Engineer: The target has a phenylalanine near the start of a helix, right beside a valine. It is a putative hydrolase of the HAD superfamily from Butyrivibrio, possibly just one domain, with this sequence: MPYKYKNYIFDLYGTLVDIHTDEEQPELWVRMAKKLSEEYGADYTGADLREKYLLACKEETEALTEKTHAEYPEIKIENVWAKLIGNEYAVDPCSLEALCIFFREASRDKLCKYPDTDRLLSELKSAGEKVFLLSNAQLFFTRKELEEVDIAKYFDDIFISSDNGVKKPQKEFMEKLLKKHGLNPTECVMIGNEVFSDGGVAKANGVDYIFVQDGDFSKII

The starting minibinder, 67 residues long, is: LSPNERLLARLDAEFDAIFERARKASHSTFPSRGAKERRRRFLNSLLVPVHQRQVAARERIEEERRQ

The two are predicted to dock like this:
């Protein structure tokens, strides 16, 4: 049969969906500075905001590493934006989520499925196989984007690194998925476009790995 | 013991050496998104060829065992 495995674990960005973002564009940071000023009274220039954002990312990463001792920590980007607003206790959670989505959408100019993504996922599900997502990503971005491209429906479960505090190739990130669903590693395959993170996490868990690029699923179906 | 099994063992060692160097280098930077994409492409340029040869070797070993 063409379907060698029982459990198919997918990376998302660059594997099932094509995406382009540019977070270095000065105009983005001017827009973000304006939004912070108007909605929260926080004053930055665009350049100053970008600089403080990168510093806040570093600080949040160091704090998470100290707390968890993870080799591959994944911070929550909402904590970075809360820090930049300057009063984490006063920030409405819904407002903070909207700010994160605004940042993502302002920096993103391409998001679409690869031509064969629906066929791949639907054929696996029709064959009775389990389909999982294991993504190094931010929950607030990815939850919305999975609905936007209409592929959330295919997954038996979805694991996002920011919701787990660790990312691929950290062994524990995939291990948590395997344990939650009682999966036998020898019946699983990891599929992704980044050998270091996707191949690495698969190897750490005794799971086979299939490299895919540019939506070419011919090694799978 | 078989030639393909010896080849796979050598390829595994090569993969592990490249991976370990990449792991050590990743601890020294706080990359922008552009830098992350450049790093992904660079690491794939080193690891993909070895990975594809590992796959081919495993397939040959599996075929030999069916005979």
């Amino acid at each position: 049969m063409p379907y060698k495995y029982k459990n198919y674990i997918f990376d998302l960005y660059g594997t099932l969906v094509d995406i382009h973002t540019d977070e270095e564009q000065p105009e983005l940071w001017v827009r973000m500075a304006k939004k912070l000023s108007e909605e929260y009274g926080a004053d930055y220039t665009g350049a100053d905001l970008r600089e403080k954002y990168l510093l806040a990312c570093k600080e949040e990463t160091e704090a998470l590493t100290e707390k968890t001792h993870a080799e591959y920590p994944e911070i929550k980007i909402e904590n970075v934006w809360a820090k930049l607003i300057g009063n984490e206790y006063a920030v409405d959670p819904c407002s903070l989520e909207a700010l994160c989505i605004f940042f993502r959408e302002a920096s993103r100019d391409k998001l679409c499925k690869y031509p064969d993504t629906d066929r791949l996922l639907s054929e696996l599900k029709s064959a009775g196989e389990k389909v999982f997502l294991l993504s190094n990503a931010q929950l607030f971005f990815t939850r919305k984007e999975l609905e936007e491209v209409d592929i959330a429906k295919y997954f038996d479960d979805i694991f996002i690194s920011s919701d787990n505090g660790v990312k691929k190739p950290q062994k524990e990130f995939m291990e948590k998925l395997l344990k939650k669903h009682g999966l036998n590693p020898t019946e699983c395959v990891m599929i992704g476009n980044e050998v270091f993170s996707d191949g690495g996490v698969a190897k750490a868990n005794g799971v086979d790995y299939i490299f895919v690029q540019d939506g070419d699923f011919s090694k799978i179906i | 013991l078989s030639p393909n099994e010896r080849l796979l063992a050598r390829l595994d060692a090569e993969f592990d050496a490249i991976f370990e160097r990449a792991r050590k280098a990743s601890h020294s930077t706080f990359p922008s998104r552009g830098a992350k994409e450049r790093r992904r492409r660079f690491l794939n340029s080193l690891l993909v060829p070895v990975h594809q040869r590992q796959v081919a070797a495993r397939e040959r070993i599996e075929e030999e065992r069916r005979q």

How do they meet?

Analyst: Both binder helices gather around that pair, the target's Phe196 and Val195. The first also reaches target Glu71 and Lys203, and the second reaches Tyr209 and Phe211. All structures and outcomes here are computed from modeled complexes, not measured. Each variant edits the best binder so far, the parent, and is compared with it.

Engineer: Would leucine in place of Gly34 help or hurt the interaction?

Analyst: It is predicted to help. Glycine, in the second helix, only grazes target Glu24. Leucine rests against target Asp22, and binder Phe30 gains packing on Ile75, Ile77 and Gln138. Replacing flexible glycine may also steady the helix. This variant becomes the parent.

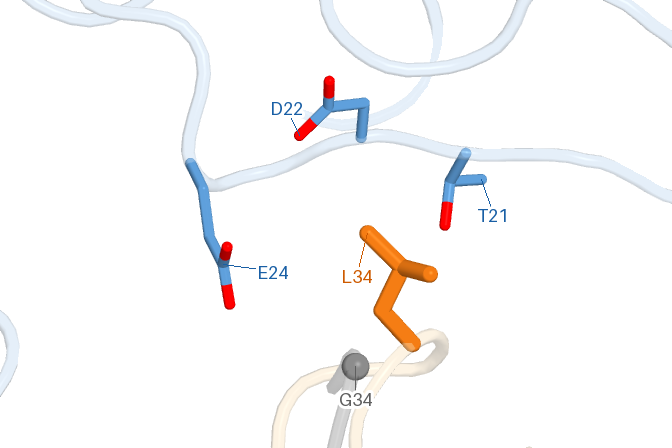
Leucine in place of Gly34 near target Thr21, Asp22 and Glu24, with the old side chain gray, the new one orange and target residues blue. Throughout, dashed lines are the polar contacts of just the one model drawn; some don't hold up in repeat predictions, and the text doesn't count them.

Engineer: What affinity change is expected with glutamine in place of Arg33 and isoleucine in place of Leu47?

Analyst: A large predicted decrease. Arg33 packs against target Ile19, whereas glutamine only brushes Thr21, Glu23 and Arg104. Binder Phe30 also loses Ile77 and Gln138. Isoleucine keeps leucine's contacts with target Val195 and Phe196, but neither edit can be blamed separately.

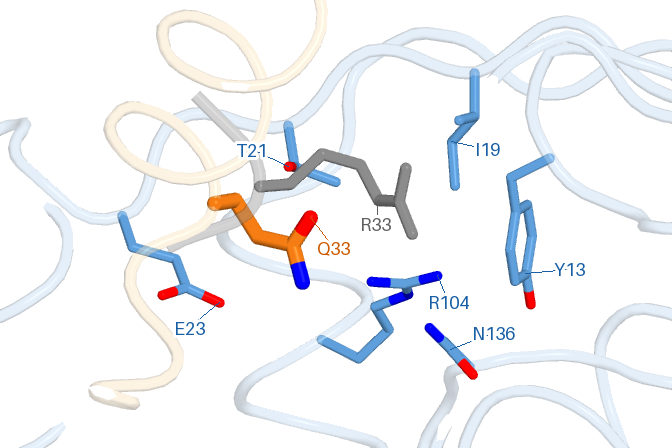
Glutamine in place of Arg33, with target Ile19, Thr21, Glu23 and Arg104.

Engineer: What happens to binding with proline in place of Arg33 and glutamate in place of Asn44?

Analyst: It likely goes up in the model. The pose shifts, and proline settles on target Leu54. Asn44 hydrogen-bonds to the backbone of target Asn193 and Val195; glutamate bonds to that of Val195 and Phe196 and packs on Glu194 and Val195. A carboxylate plausibly suits the free backbone NH groups where a helix begins. Binder His27 gains a hydrogen bond to Glu71, and Arg40 a salt bridge to Glu194, though Phe30 loses some packing. The edits share the credit, and both join Leu34 in the new parent.

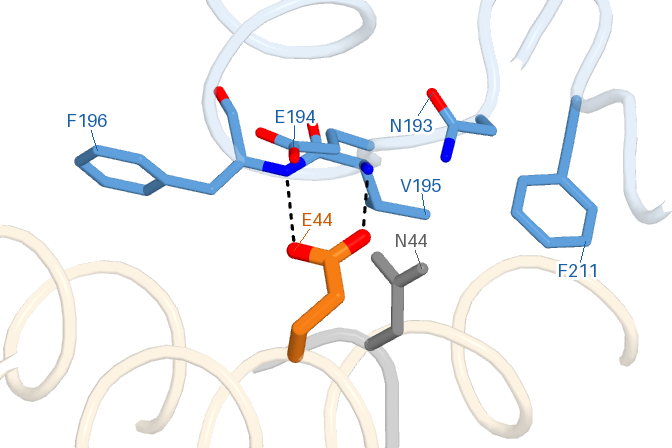
Glutamate in place of Asn44, with target Asn193, Glu194, Val195 and Phe196.

Engineer: How would arginine in place of Ala22 and lysine in place of Arg40 change engagement?

Analyst: They weaken predicted engagement sharply, and no reliable pose emerges. In the parent, Ala22 sits against target Phe196 and Arg40 pairs with Glu194. Arginine may not fit alanine's small space, but there are no trustworthy new contacts to check.

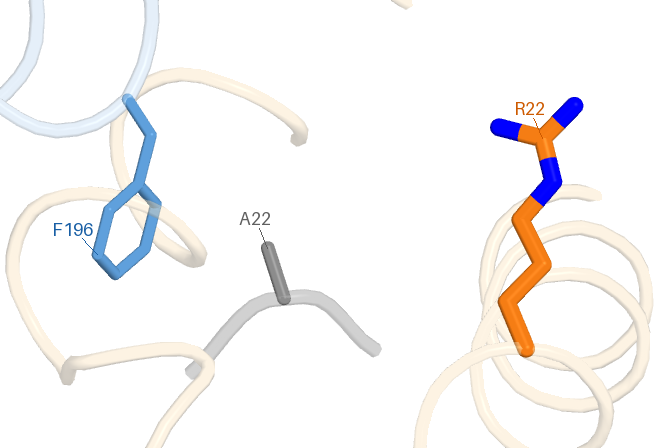
Arginine in place of Ala22, laid onto the parent's pose beside target Phe196.

Engineer: Tighter or looser with alanine in place of Arg40?

Analyst: Neither, really, as modeled. The salt bridge to target Glu194 disappears and alanine makes no lasting contact, so that bridge seems dispensable. The parent keeps Arg40.

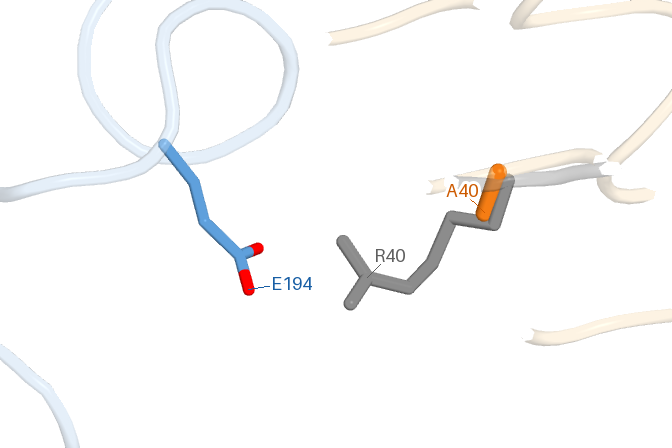
Alanine in place of Arg40, near target Glu194.

Engineer: Which way does affinity move with glutamate in place of Arg40 and lysine in place of Leu47?

Analyst: Far downward in the prediction, with no dependable pose. Glutamate could repel target Glu194, and lysine would put a charge where leucine covers the nonpolar Val195 and Phe196. Either could be responsible.

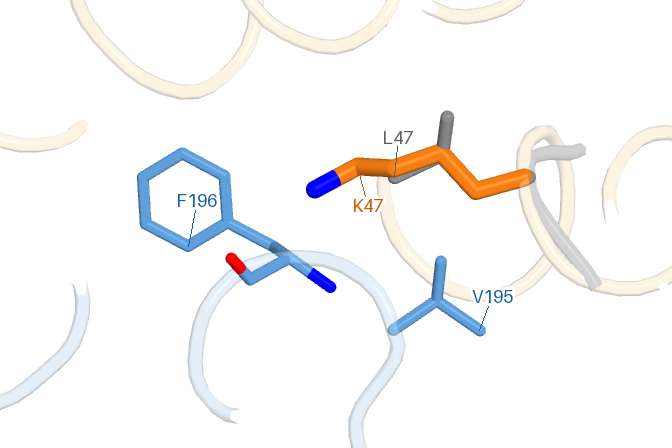
Lysine in place of Leu47, with target Val195 and Phe196.

Engineer: Would glutamate in place of Leu34 and isoleucine in place of Arg40 help or hurt?

Analyst: Neither, by the prediction. Leu34 only skims target Glu24 in this parent. Glutamate packs there and forms a salt bridge with target Arg50, perhaps offset by Glu24's like charge. Isoleucine gives up the Glu194 bridge and finds no steady partner. The parent stands.

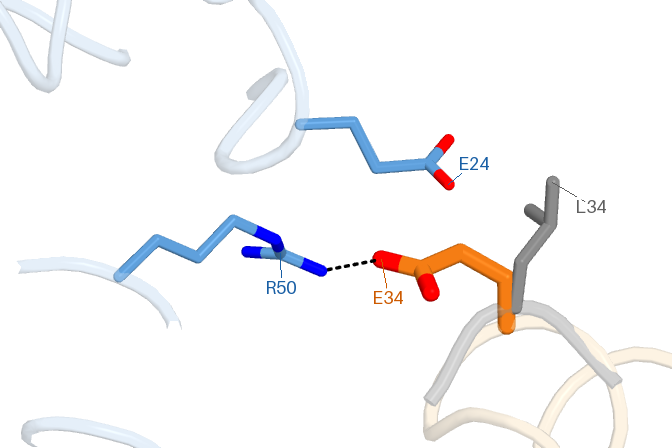
Glutamate in place of Leu34, with target Glu24 and Arg50.

Engineer: What is the expected affinity change with asparagine in place of His51?

Analyst: A computed decrease. Histidine packs on target Val195 and Tyr209. Asparagine keeps Tyr209 and hydrogen-bonds to the backbone of Tyr209 and Phe211, but leaves Val195. The pose shifts, costing binder Pro33 its Leu54 contact and Glu44 its bond to Val195. The new contacts apparently don't repay those losses.

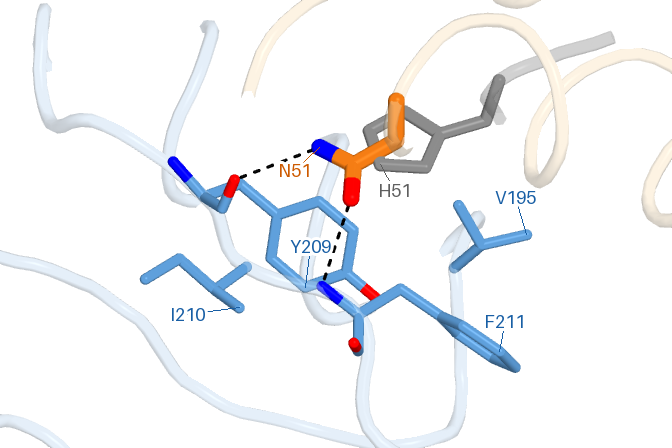
Asparagine in place of His51, with target Val195, Tyr209 and Phe211.

Engineer: What happens to binding with tryptophan in place of Glu44?

Analyst: It likely goes down a long way, the model says. Tryptophan lies against target Glu194 and Phe196 but loses glutamate's backbone hydrogen bonds. That suggests added bulk cannot replace a well-placed acceptor here.

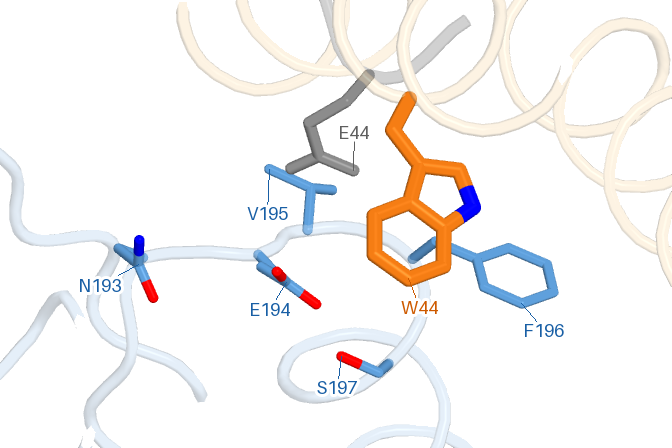
Tryptophan in place of Glu44, with target Glu194, Val195 and Phe196.

Engineer: How would leucine in place of Arg23 and glutamine in place of Glu44 change engagement?

Analyst: They are predicted to weaken it greatly. Arg23 forms a salt bridge with target Glu71 and packs on it and Phe196; leucine reaches only Tyr72. Glutamine still bonds to the target backbone, but at Asn193 and Val195, missing Phe196. Both edits remove a charge, and their effects can't be separated.

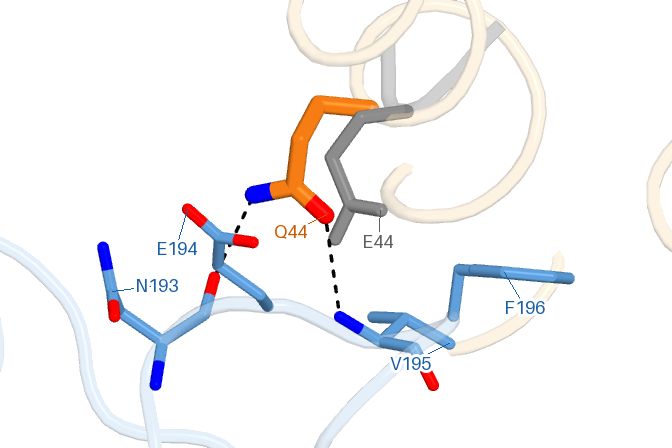
Glutamine in place of Glu44, with target Asn193, Glu194, Val195 and Phe196.

Engineer: Tighter or looser with isoleucine in place of Phe15 and leucine in place of Val48?

Analyst: Much looser, as predicted. Phe15 rests on target Val195, while isoleucine touches Lys203 instead. Leucine keeps valine's contact with Phe211 and adds Val195. Binder Arg23 loses Phe196, and His27 its bond to Glu71. Both edits stay hydrophobic, so shape probably matters at one or both positions.

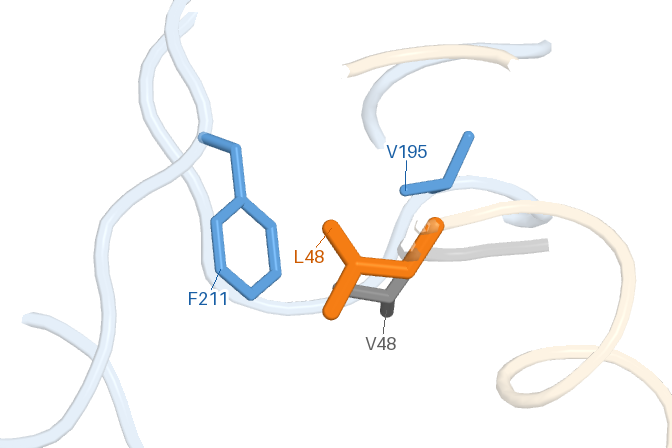
Leucine in place of Val48, with target Val195 and Phe211.

Engineer: Which way does affinity move with lysine in place of His51?

Analyst: Steeply downward in the model. Lysine keeps target Val195 and Tyr209 and adds Phe211, while binder Arg23 loses packing on Glu71 and Phe196. A charge among nonpolar side chains may be costly, though the contacts don't settle it.

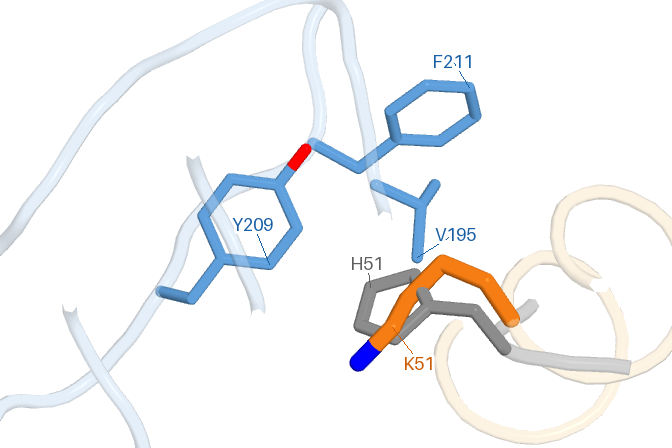
Lysine in place of His51, with target Val195, Tyr209 and Phe211.

Engineer: Would lysine in place of Arg40, on its own, help or hurt?

Analyst: Neither is predicted. Lysine preserves the salt bridge to target Glu194, and the parent stays. Since this edit is tolerated alone, Arg22 is the likelier cause of the earlier loss when the two came together.

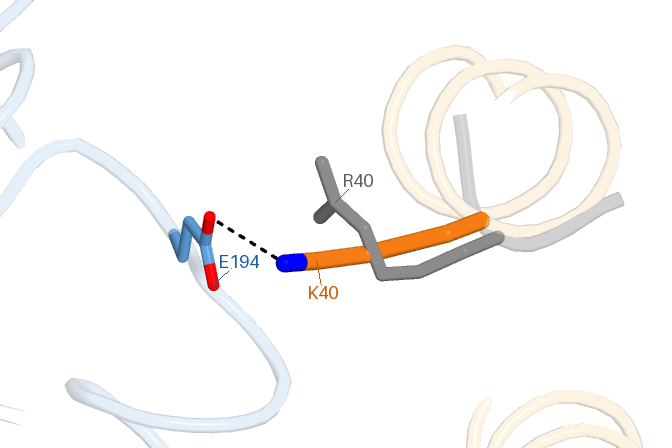
Lysine in place of Arg40, with target Glu194.

Engineer: What affinity change is expected with methionine in place of Pro33 and valine in place of Glu44?

Analyst: A large computed decrease. Methionine keeps proline's contact with target Leu54. Valine touches Phe196, but its side chain cannot hydrogen-bond, and binder Arg40 loses its bridge. Losing the backbone bonds fits the tryptophan result, although methionine may contribute.

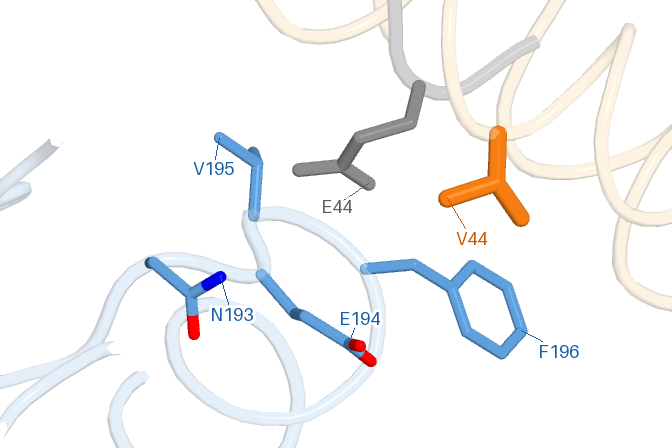
Valine in place of Glu44, with target Glu194, Val195 and Phe196.

Engineer: What happens to binding with isoleucine in place of Lys24 and glutamate in place of Ser26?

Analyst: It likely stays put in the model. Binder position 24 makes no steady contact either way. Serine hardly reaches target Tyr72, whereas glutamate packs on Tyr72 and Phe196 and pairs with Lys167. Binder His27 moves its bond to Glu71's backbone. The contacts don't explain why these additions bring no gain, and neither edit is kept.

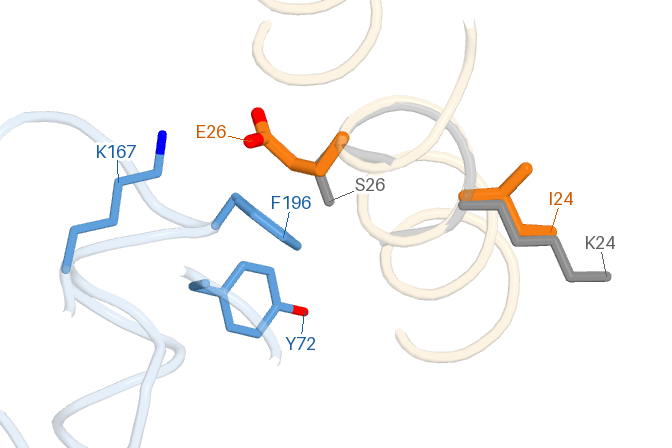
Glutamate in place of Ser26 and isoleucine in place of Lys24, with target Tyr72, Lys167 and Phe196.

Engineer: How would tyrosine in place of His51 change engagement?

Analyst: It strongly weakens predicted engagement. Tyrosine keeps histidine's packing, adds target Phe211 and hydrogen-bonds to the backbone of Tyr209 and Phe211. Binder Arg23 loses Phe196, but Phe19 and Phe30 gain contacts, so the cause is unclear. With asparagine and lysine also worse, histidine's particular size and shape may be what fits.

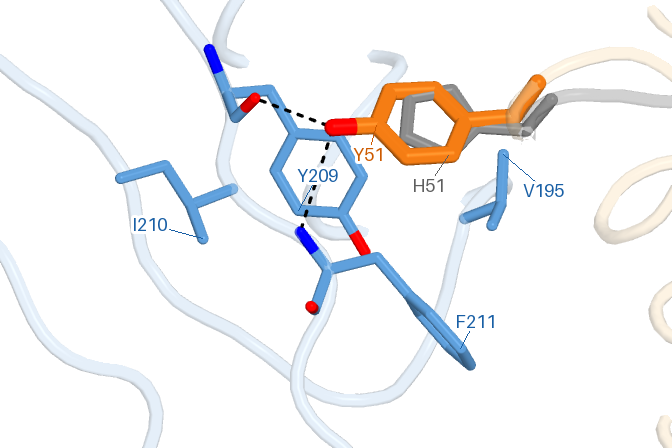
Tyrosine in place of His51, with target Val195, Tyr209 and Phe211.

Engineer: Tighter or looser with phenylalanine in place of His27?

Analyst: Looser, by the prediction. Histidine hydrogen-bonds to target Glu71 and packs on it and Tyr72. Phenylalanine keeps only the Glu71 packing, and binder Arg23 loses Phe196. This acidic loop seems to prefer a ring that can donate a hydrogen bond.

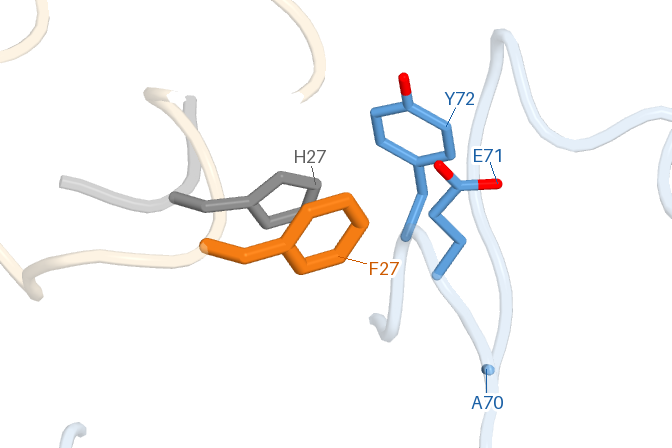
Phenylalanine in place of His27, with target Glu71 and Tyr72.

Engineer: Which way does affinity move with glycine in place of Pro33 and lysine in place of Glu44?

Analyst: Sharply downward, as modeled. Glycine leaves target Leu54 and just grazes Glu24. Lysine only brushes Asn193 and Glu194, and its positive tip cannot accept backbone hydrogen bonds. Both positions lose their hold, so either may be to blame.

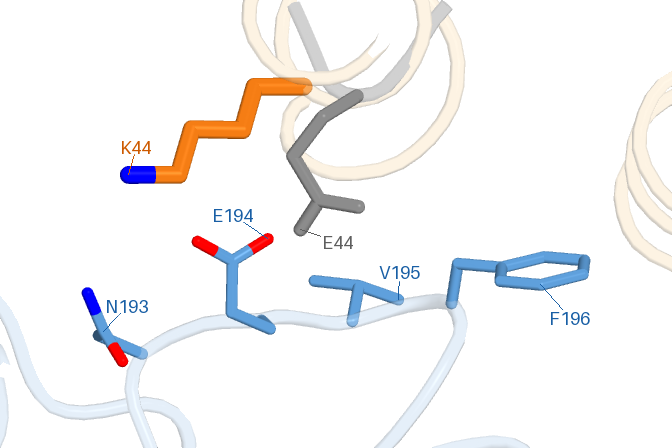
Lysine in place of Glu44, with target Asn193, Glu194, Val195 and Phe196.

Engineer: Which design comes out best overall?

Analyst: The parent carrying Pro33, Leu34 and Glu44. It is predicted to bind better than the start, with a confidently modeled interface: LSPNERLLARLDAEFDAIFERARKASHSTFPSPLAKERRRRFLESLLVPVHQRQVAARERIEEERRQ

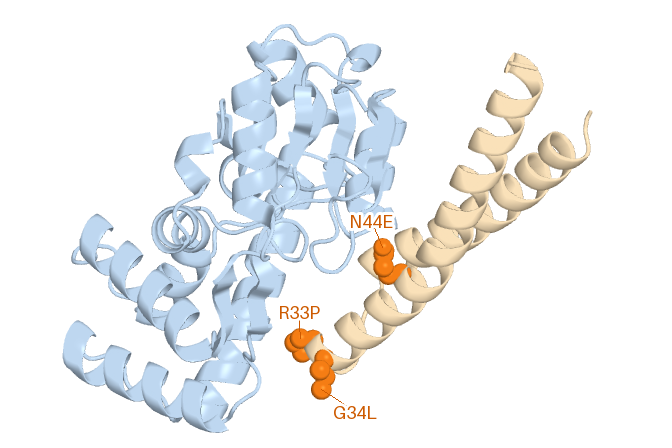
The final complex, with the target pale blue, the binder pale orange and side chains that differ from the start as orange spheres.

Engineer: So what does this target want from a binder?

Analyst: The predictions favor closely fitted nonpolar cover for target Val195 and Phe196, supplied by binder Phe15, Phe19, Leu47 and the small Ala22. Beside them, they favor a hydrogen-bond acceptor at binder position 44, with glutamate meeting the target backbone in the best design. Binder His51 suits target Tyr209 better than any replacement tried, and Val48 covers Phe211. At target Glu71 they favor a positive Arg23 and a hydrogen-bonding His27. Binder Pro33 rests on Leu54 and Asp16 pairs with Lys203, though neither is tested alone.

Binder position 40 tolerates several side chains, and 24, 26 and 34 appear to have latitude, with leucine preferred to glycine at 34. The predictions argue against giving up the backbone bonds at 44 or replacing either histidine and, less certainly, against long charged side chains at 22 or 47. Extra contacts alone do not reliably improve predicted binding.